Reading a nanobody interface, one mutant at a time

The site examined here poses a mixed chemical problem. Several arginines stand around a patch of greasy side chains, with a few acidic groups among them and loop backbone exposed at the edge. A binder has to answer positive charge, cover the hydrophobic surface and satisfy polar backbone, all within a small area.

The target is an XRE family transcriptional regulator from an unclassified Mesorhizobium, possibly one domain of it. The binder is a nanobody, a single antibody domain that usually makes contact through three loops, CDR1 to CDR3. The structures and the outcomes below are all computed: a structure prediction model scores each interface, and no experiment has confirmed any effect. Whether any of these designs really binds is unknown.

Target sequence: MDSPNTYEIAPPRDVRGRHIRAARILLDWTKARAAQECGVGVNTIGRFEEGLEKLTSRTVGAIVRTFEANGVMFVRADVGAGVFLRNTLDGE
Starting nanobody sequence: QVQLVETGGGLVQPGGSLRLSCTASGFTLSDYLVTWYRQAPGKQRELVAVIWSKDGATNYTDSVRGRFTISRDNTKNMVYLQMNSLKPEDTAVYYCNVSVAESWGQGTQVTVSS

Here is the predicted structure of the unmutated complex.
Amino acid sequence: MDSPNTYEIAPPRDVRGRHIRAARILLDWTKARAAQECGVGVNTIGRFEEGLEKLTSRTVGAIVRTFEANGVMFVRADVGAGVFLRNTLDGE
Amino acid sequence: QVQLVETGGGLVQPGGSLRLSCTASGFTLSDYLVTWYRQAPGKQRELVAVIWSKDGATNYTDSVRGRFTISRDNTKNMVYLQMNSLKPEDTAVYYCNVSVAESWGQGTQVTVSS
């Protein structure tokens, strides 16, 4: 049986709204802050997080890049998908 | 189509060093979180190192921490993996990746053998 610990960076089409919500919560961001940082409307973020709106891979990619710039990594593995917030490099 | 190109692999003796390079055409690597992975014969591909966009923070898997250094040169649009104190267990094909890449590149072979 192969190990379930192998992780890859998830392509944008595998990033679901629930993963974006998890990332936002990990950063302690409001929907408004996430919308501002991502350059999208707050309703767009909100509806995507709830699974009520489908976004293009390009738009999801832009959202993903914003969270990556803030220390988030979106991953996929055989056992499922994950969202990591990195540990701080400041040693704090 | 986005493809990454890995170079710099080779055959070295234990204790030696190599520097791997990751380049891409058509986009700027510093805008993305960039990872290095490796796959040894008969094993699953495993994460080795990561460098985050913007602030350039890094992290490593425990087996390479202190020996490998991931870094970025924005003027050359390159990401590197400096590998020091190489061991036979570091023998693998090494790949870089970003979220926008649609497939793995060819990789670069690193062989550590006396």

Residues are numbered sequentially along each chain shown. The target's surface combines helix residues (R13, V64, R65, E68, A69), strand residues (M73, R76) and loop residues (E8, I9, A10, G71, R86). In the starting model, the binder's CDR1 lays Y32 on target R65 and L33 on I9, E68 and M73. In CDR2, W52 covers G71 and R86, while D55 forms a salt bridge with R86. In CDR3, S99 hydrogen-bonds to E68, and V100 and E102 have no steady contact. This is the first working design.

What happens when two CDR3 mutations, V100S and E102D, are made together?
Prediction: the mutant comes out far ahead of the starting design, and both mutations are carried forward. S100 now rests on target R65, and D102 forms a salt bridge with R13. Binder R45 also pairs with E8, although L33 loses M73 and T35 loses I9. A plausible reason is that the acid now meets a positive partner, but the two mutations are not separated.

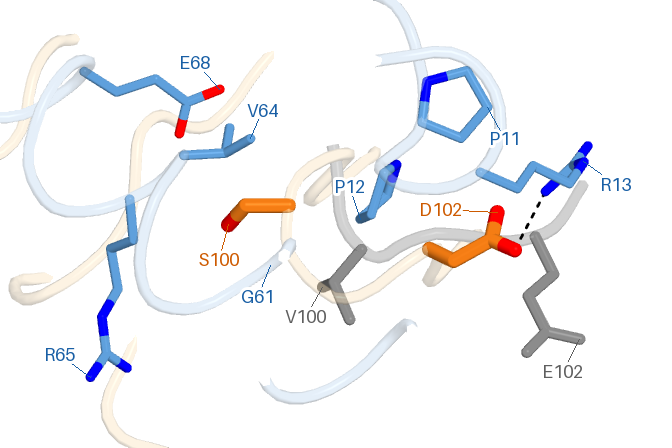
Close-up of V100S and E102D near target residues R13, V64, R65 and E68, with the old side chains gray, the new ones orange and the target blue. These views use one predicted model apiece and draw its polar contacts as dashes; only those that persist from model to model count as bonds in the text.

How does the working design respond to D31G in CDR1 plus D55L in CDR2?
Prediction: this mutant is expected to be a much weaker binder. D31 only grazes target R65, and G31 does the same. At 55 the change is larger: the salt bridge with R86 gives way to simple packing by L55. Losing a charge partner for an arginine probably hurts, though D31G may contribute.

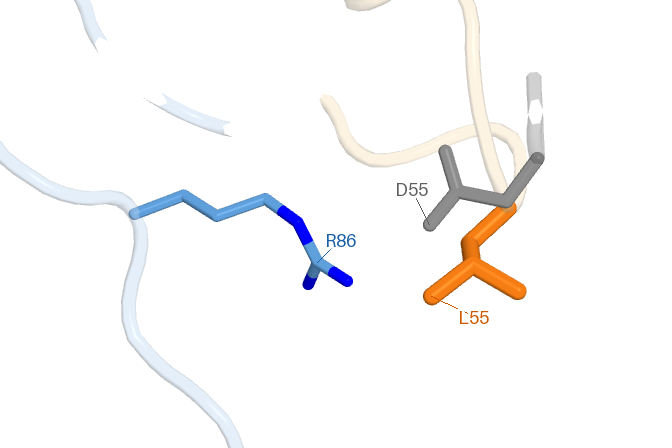
Close-up of D55L beside target residue R86.

Can S99 in CDR3 become the larger amide in S99N?
Prediction: the mutant ranks about level with the working design, so S99 stays. The S99 side chain hydrogen-bonds to the backbone of target I9 and A10. N99 keeps the A10 bond and the packing on I9, and swaps the other bond for one to E68. One polar contact seems to stand in for another.

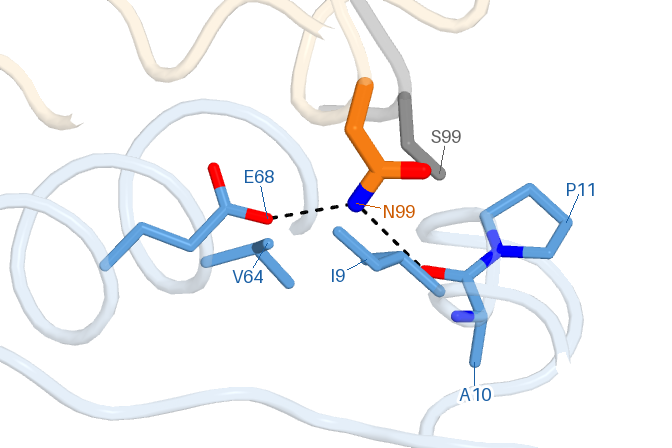
Close-up of S99N among target residues I9, A10, V64 and E68.

Would an acid at the tip of CDR1, Y32E, suit the arginine opposite?
Prediction: it falls far behind in silico. Y32 packs on target R65 and hydrogen-bonds to it, whereas E32 cannot be placed with confidence, so its contacts explain little. Opposite charge alone evidently does not replace the broad aromatic ring in this model.

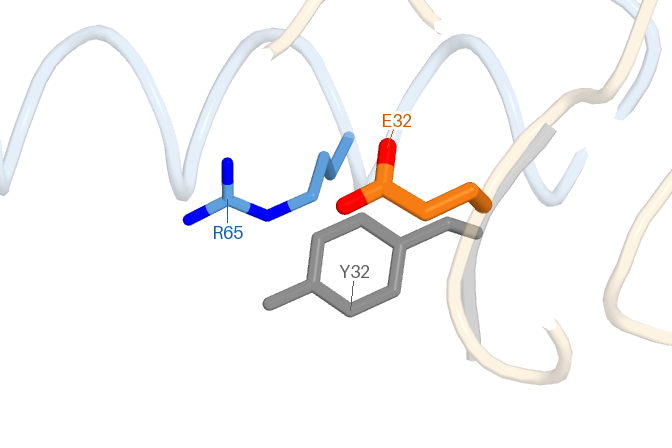
Close-up of Y32E beside target residue R65.

What do W52L in CDR2 and S99I in CDR3 do as a pair?
Prediction: the pair ranks far lower than the working design. W52 covers target G71, M73 and R86, and S99 bonds to the backbone of I9 and A10. Neither replacement has a reliable modelled position. Leucine is smaller than tryptophan and isoleucine cannot hydrogen-bond through its side chain, but the blame cannot be divided.

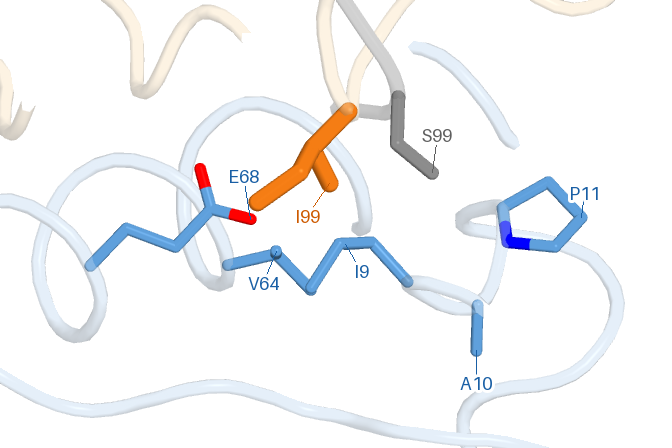
Close-up of S99I, laid onto the earlier design's pose, near target residues I9, A10, V64 and E68.

Does it matter if D31 in CDR1 loses its charge but keeps its shape, as in D31N?
Prediction: the mutant underperforms in silico. D31 sits at the margin of target R65, and N31 has no steady contact at all. Removing a negative charge near an arginine is a likely reason, even though the original contact is slight.

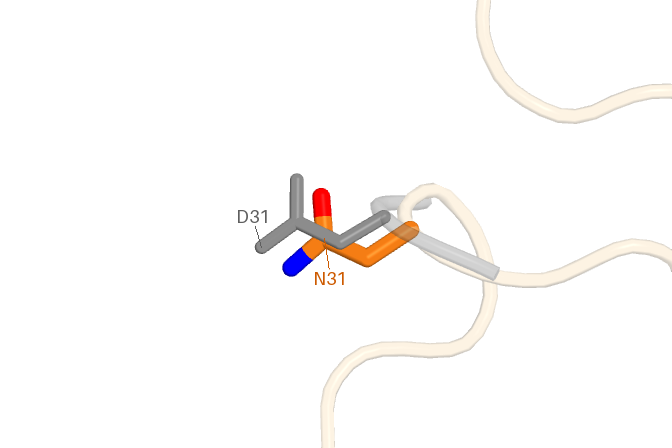
Close-up of D31N, with no target residue near enough to be drawn.

What if that same position turns positive, D31K, alongside V34T?
Prediction: the double mutant comes out behind. K31 still only brushes target R65, and position 34 touches nothing steadily before or after. Binder Q44 gains a hydrogen bond to T6, without rescuing the ranking. A positive charge near R65 is a plausible cost, but V34T could share it.

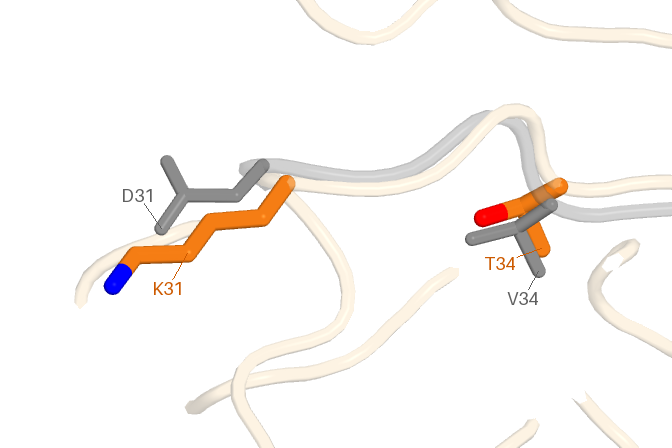
Close-up of D31K and V34T, with no target residue near enough to be drawn.

How does A101L, a bulkier greasy residue in CDR3, fare?
Prediction: the mutant outperforms the working design, and L101 is carried forward with S100 and D102. Neither A101 nor L101 makes steady contact with the target, so the contacts do not explain the gain. Leucine may help the loop hold its shape, but that is only a guess.

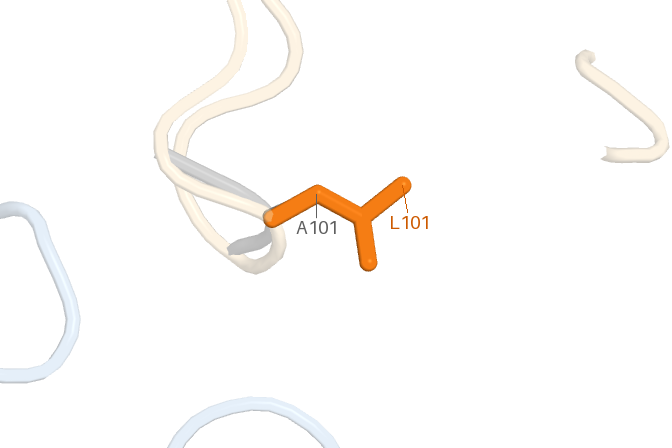
Close-up of A101L, with no target residue near enough to be drawn.

What follows from D31E and Y32S, side by side in CDR1?
Prediction: this mutant is expected to be a far weaker binder. E31 keeps the charge and the light touch on target R65, but S32 loses the packing that Y32 had there. S99 also trades its bonds to the I9 and A10 backbone for one to E68. Serine is probably too small to cover R65, though D31E came along too.

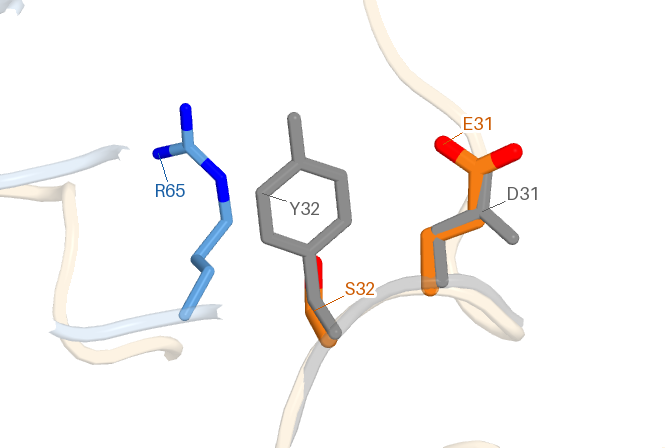
Close-up of D31E and Y32S beside target residue R65.

Can CDR2 take a longer acid and a bigger neighbor, D55E with A57L?
Prediction: it ranks lower than the working design. E55 preserves the salt bridge with target R86, and L57 packs on R86 and adds L89. The listed contacts are kept or extended, so they do not explain the drop. Extra bulk may fit poorly, but neither mutation is isolated.

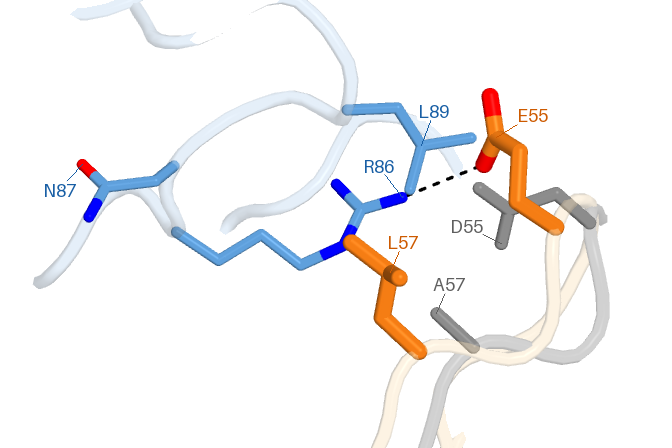
Close-up of D55E and A57L near target residues R86, N87 and L89.

What is the effect of D55Y in CDR2 with S100V in CDR3?
Prediction: the mutant lands far behind. D55 has its salt bridge with target R86 and S100 rests on R65, while neither new side chain has a trustworthy position. Tyrosine lacks the acid's full negative charge, and valine lacks serine's polarity. Either loss could matter.

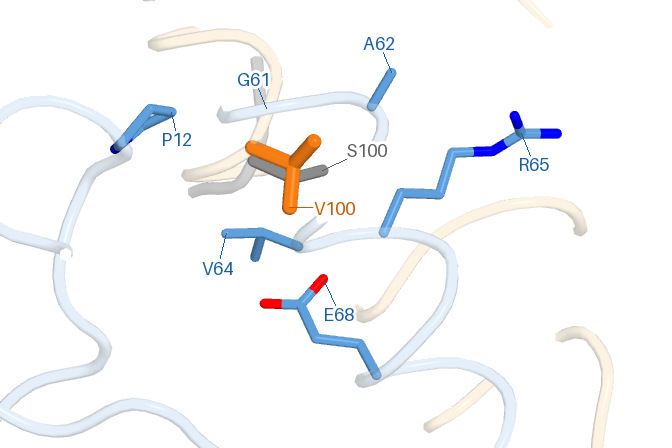
Close-up of S100V, laid onto the earlier design's pose, near target residues G61, V64, R65 and E68.

Could S53, at the edge of CDR2, reach further as S53R?
Prediction: the mutant is much weaker in the ranking. S53 just grazes target A69. R53 packs there properly, but also brings its positive charge close to R65. Repulsion between like charges is the likely reason that more contact does not help.

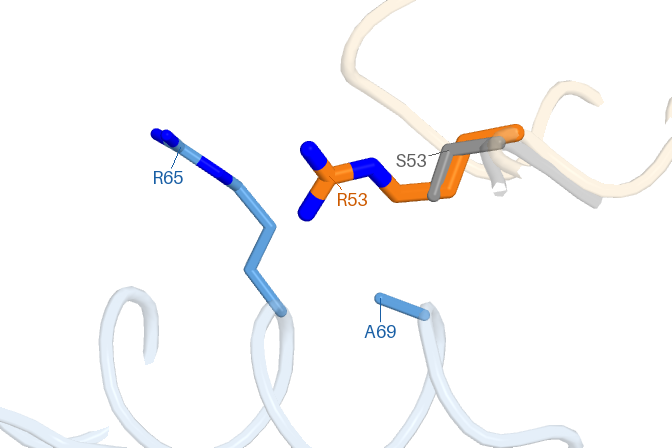
Close-up of S53R near target residues R65 and A69.

What does K54L in CDR2 do when S100T is made in CDR3?
Prediction: the double mutant comes out behind the working design. K54 packs on target A69 and bonds to N70; L54 keeps only the packing. T100 spreads over G61, V64 and R65, but S99 loses its bond to the I9 backbone. A lost polar contact may outweigh the added packing, with the shares unknown.

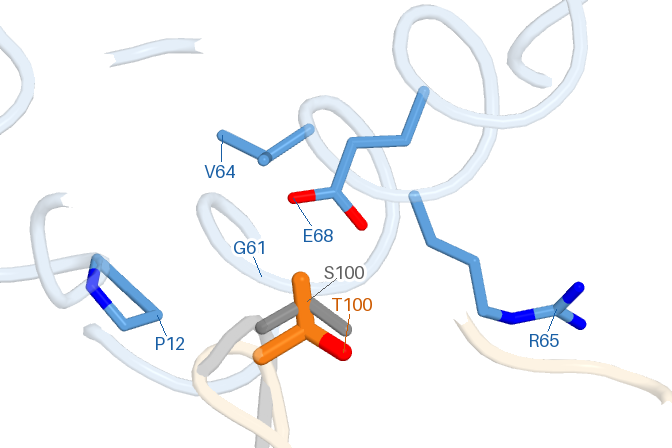
Close-up of S100T near target residues G61, V64, R65 and E68.

Can CDR1 exchange greasy for polar and polar for greasy, L33N with T35I?
Prediction: this mutant ranks far lower. L33 packs on target E68, while the N33 side chain hydrogen-bonds to that residue's backbone. I35 packs more firmly on I9. Elsewhere, S99 loses both backbone bonds and A57 loses R86. The local gains seem to come at the expense of neighboring contacts.

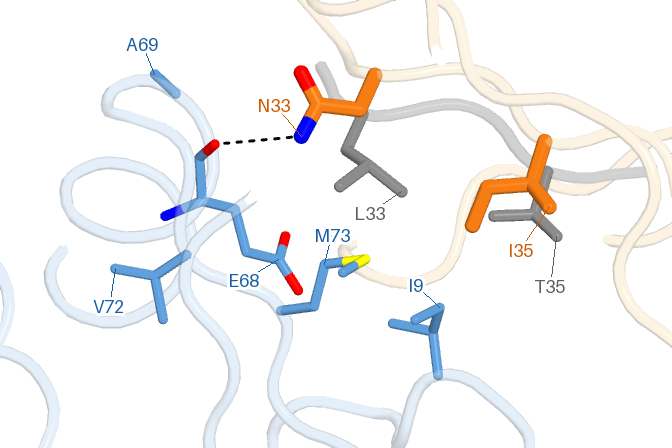
Close-up of L33N and T35I near target residues I9, E68, V72 and M73.

How does S100 respond to an amide, S100N?
Prediction: the mutant is expected to bind far more weakly. S100 packs on target R65, but N100 merely skims P12, G61 and R65. S99 also gives up its contacts with I9 in favor of a bond to E68. Asparagine is polar like serine but larger, so size is the likelier problem.

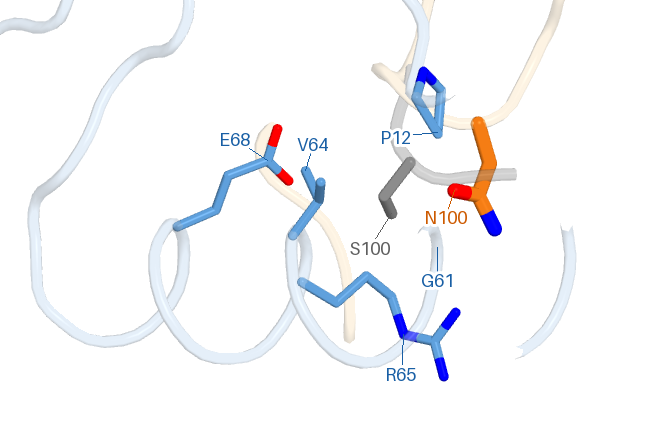
Close-up of S100N near target residues P12, G61, V64 and R65.

Are the near relatives Y32F and K54R tolerated together?
Prediction: the mutant holds level with the working design, which stays unchanged. F32 still packs on target R65. R54 still packs on A69 but no longer bonds to N70. Keeping the aromatic ring and the positive charge probably accounts for the small net effect.

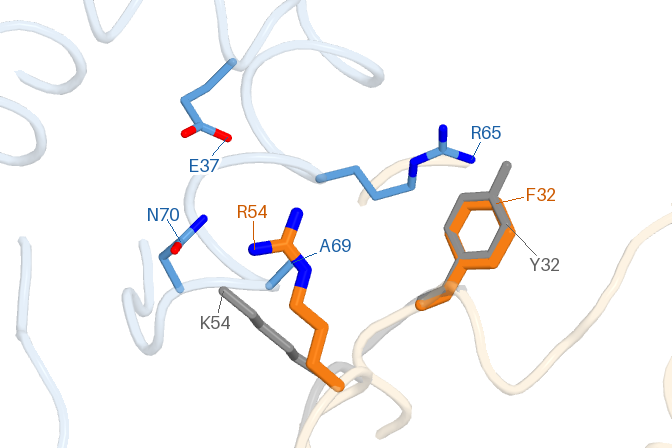
Close-up of Y32F and K54R near target residues R65, A69 and N70.

What if S99 becomes a large aromatic, S99F?
Prediction: the mutant falls far behind in silico. F99 packs on target I9, A10, P11, P12, V15 and V64, a much wider spread than S99 has. It gives up the side-chain bonds to the I9 and A10 backbone, and A57 loses R86. Bulk without polar bonding appears to be a poor exchange.

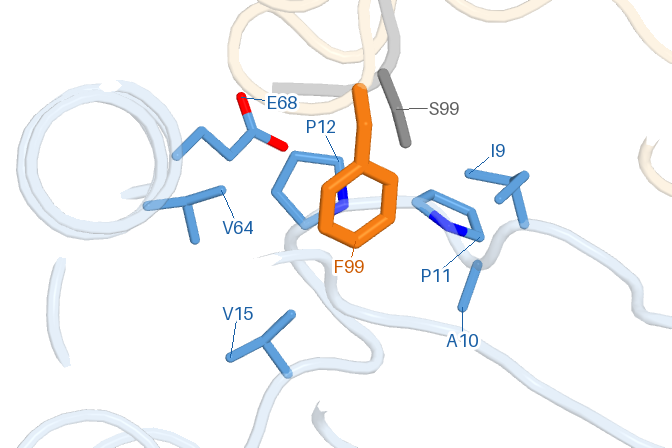
Close-up of S99F near target residues I9, A10, P12, V15 and V64.

And W52K in CDR2 combined with D102L in CDR3?
Prediction: this mutant is far behind the working design. W52 covers target G71, M73 and R86, and D102 has its salt bridge with R13. Neither replacement is placed confidently. Lysine lacks the aromatic surface and leucine lacks the charge, but their effects cannot be separated.

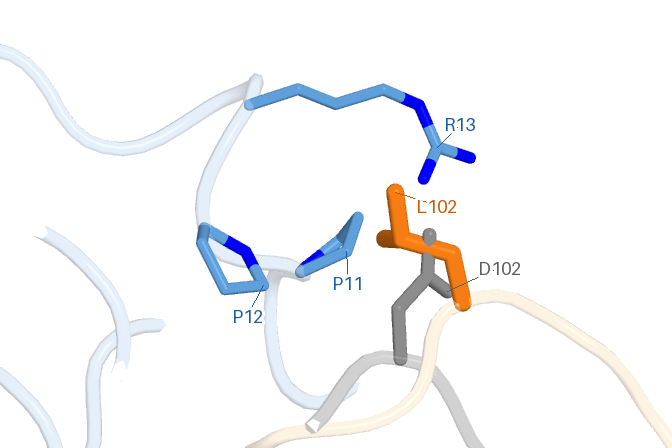
Close-up of D102L, laid onto the earlier design's pose, near target residues P11, P12 and R13.

The best design overall is therefore the starting nanobody with V100S, A101L and E102D, and it ranks far above the start in the prediction.

Final nanobody sequence: QVQLVETGGGLVQPGGSLRLSCTASGFTLSDYLVTWYRQAPGKQRELVAVIWSKDGATNYTDSVRGRFTISRDNTKNMVYLQMNSLKPEDTAVYYCNVSSLDSWGQGTQVTVSS

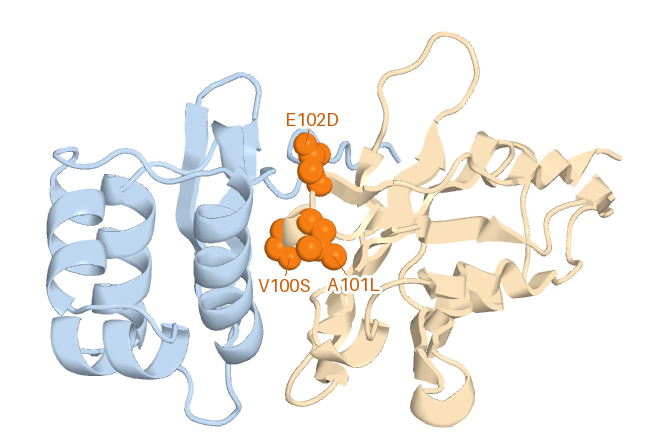
The whole final complex, with the target pale blue, the binder pale orange and the side chains that differ from the start shown as orange spheres.

What does this target want from a binder? The predictions favor acids facing its arginines: D55 toward R86 and D102 toward R13. Every mutant that replaces either acid with an uncharged residue ranks far lower, always with a second mutation present. D31 also seems worth keeping, since D31N alone ranks lower.

At 32 the predictions favor an aromatic ring over R65; phenylalanine holds level alongside K54R, while glutamate alone does badly. W52 looks valuable for its broad cover of G71, M73 and R86, though it was only changed in pairs. At 54, a long positive side chain over A69 appears suitable.

CDR3 calls for restraint. Position 99 favors a small or medium polar side chain that can bond to the loop backbone at I9 and A10, and position 100 favors small serine beside R65. Leucine at 101 helps for reasons the contacts do not show.

The predictions advise against new positive charge near R65, as with S53R, and against bulk that costs polar bonds, as with S99F. More contact is not automatically better here: what counts is whether each side chain matches its neighbor in charge, size and polarity.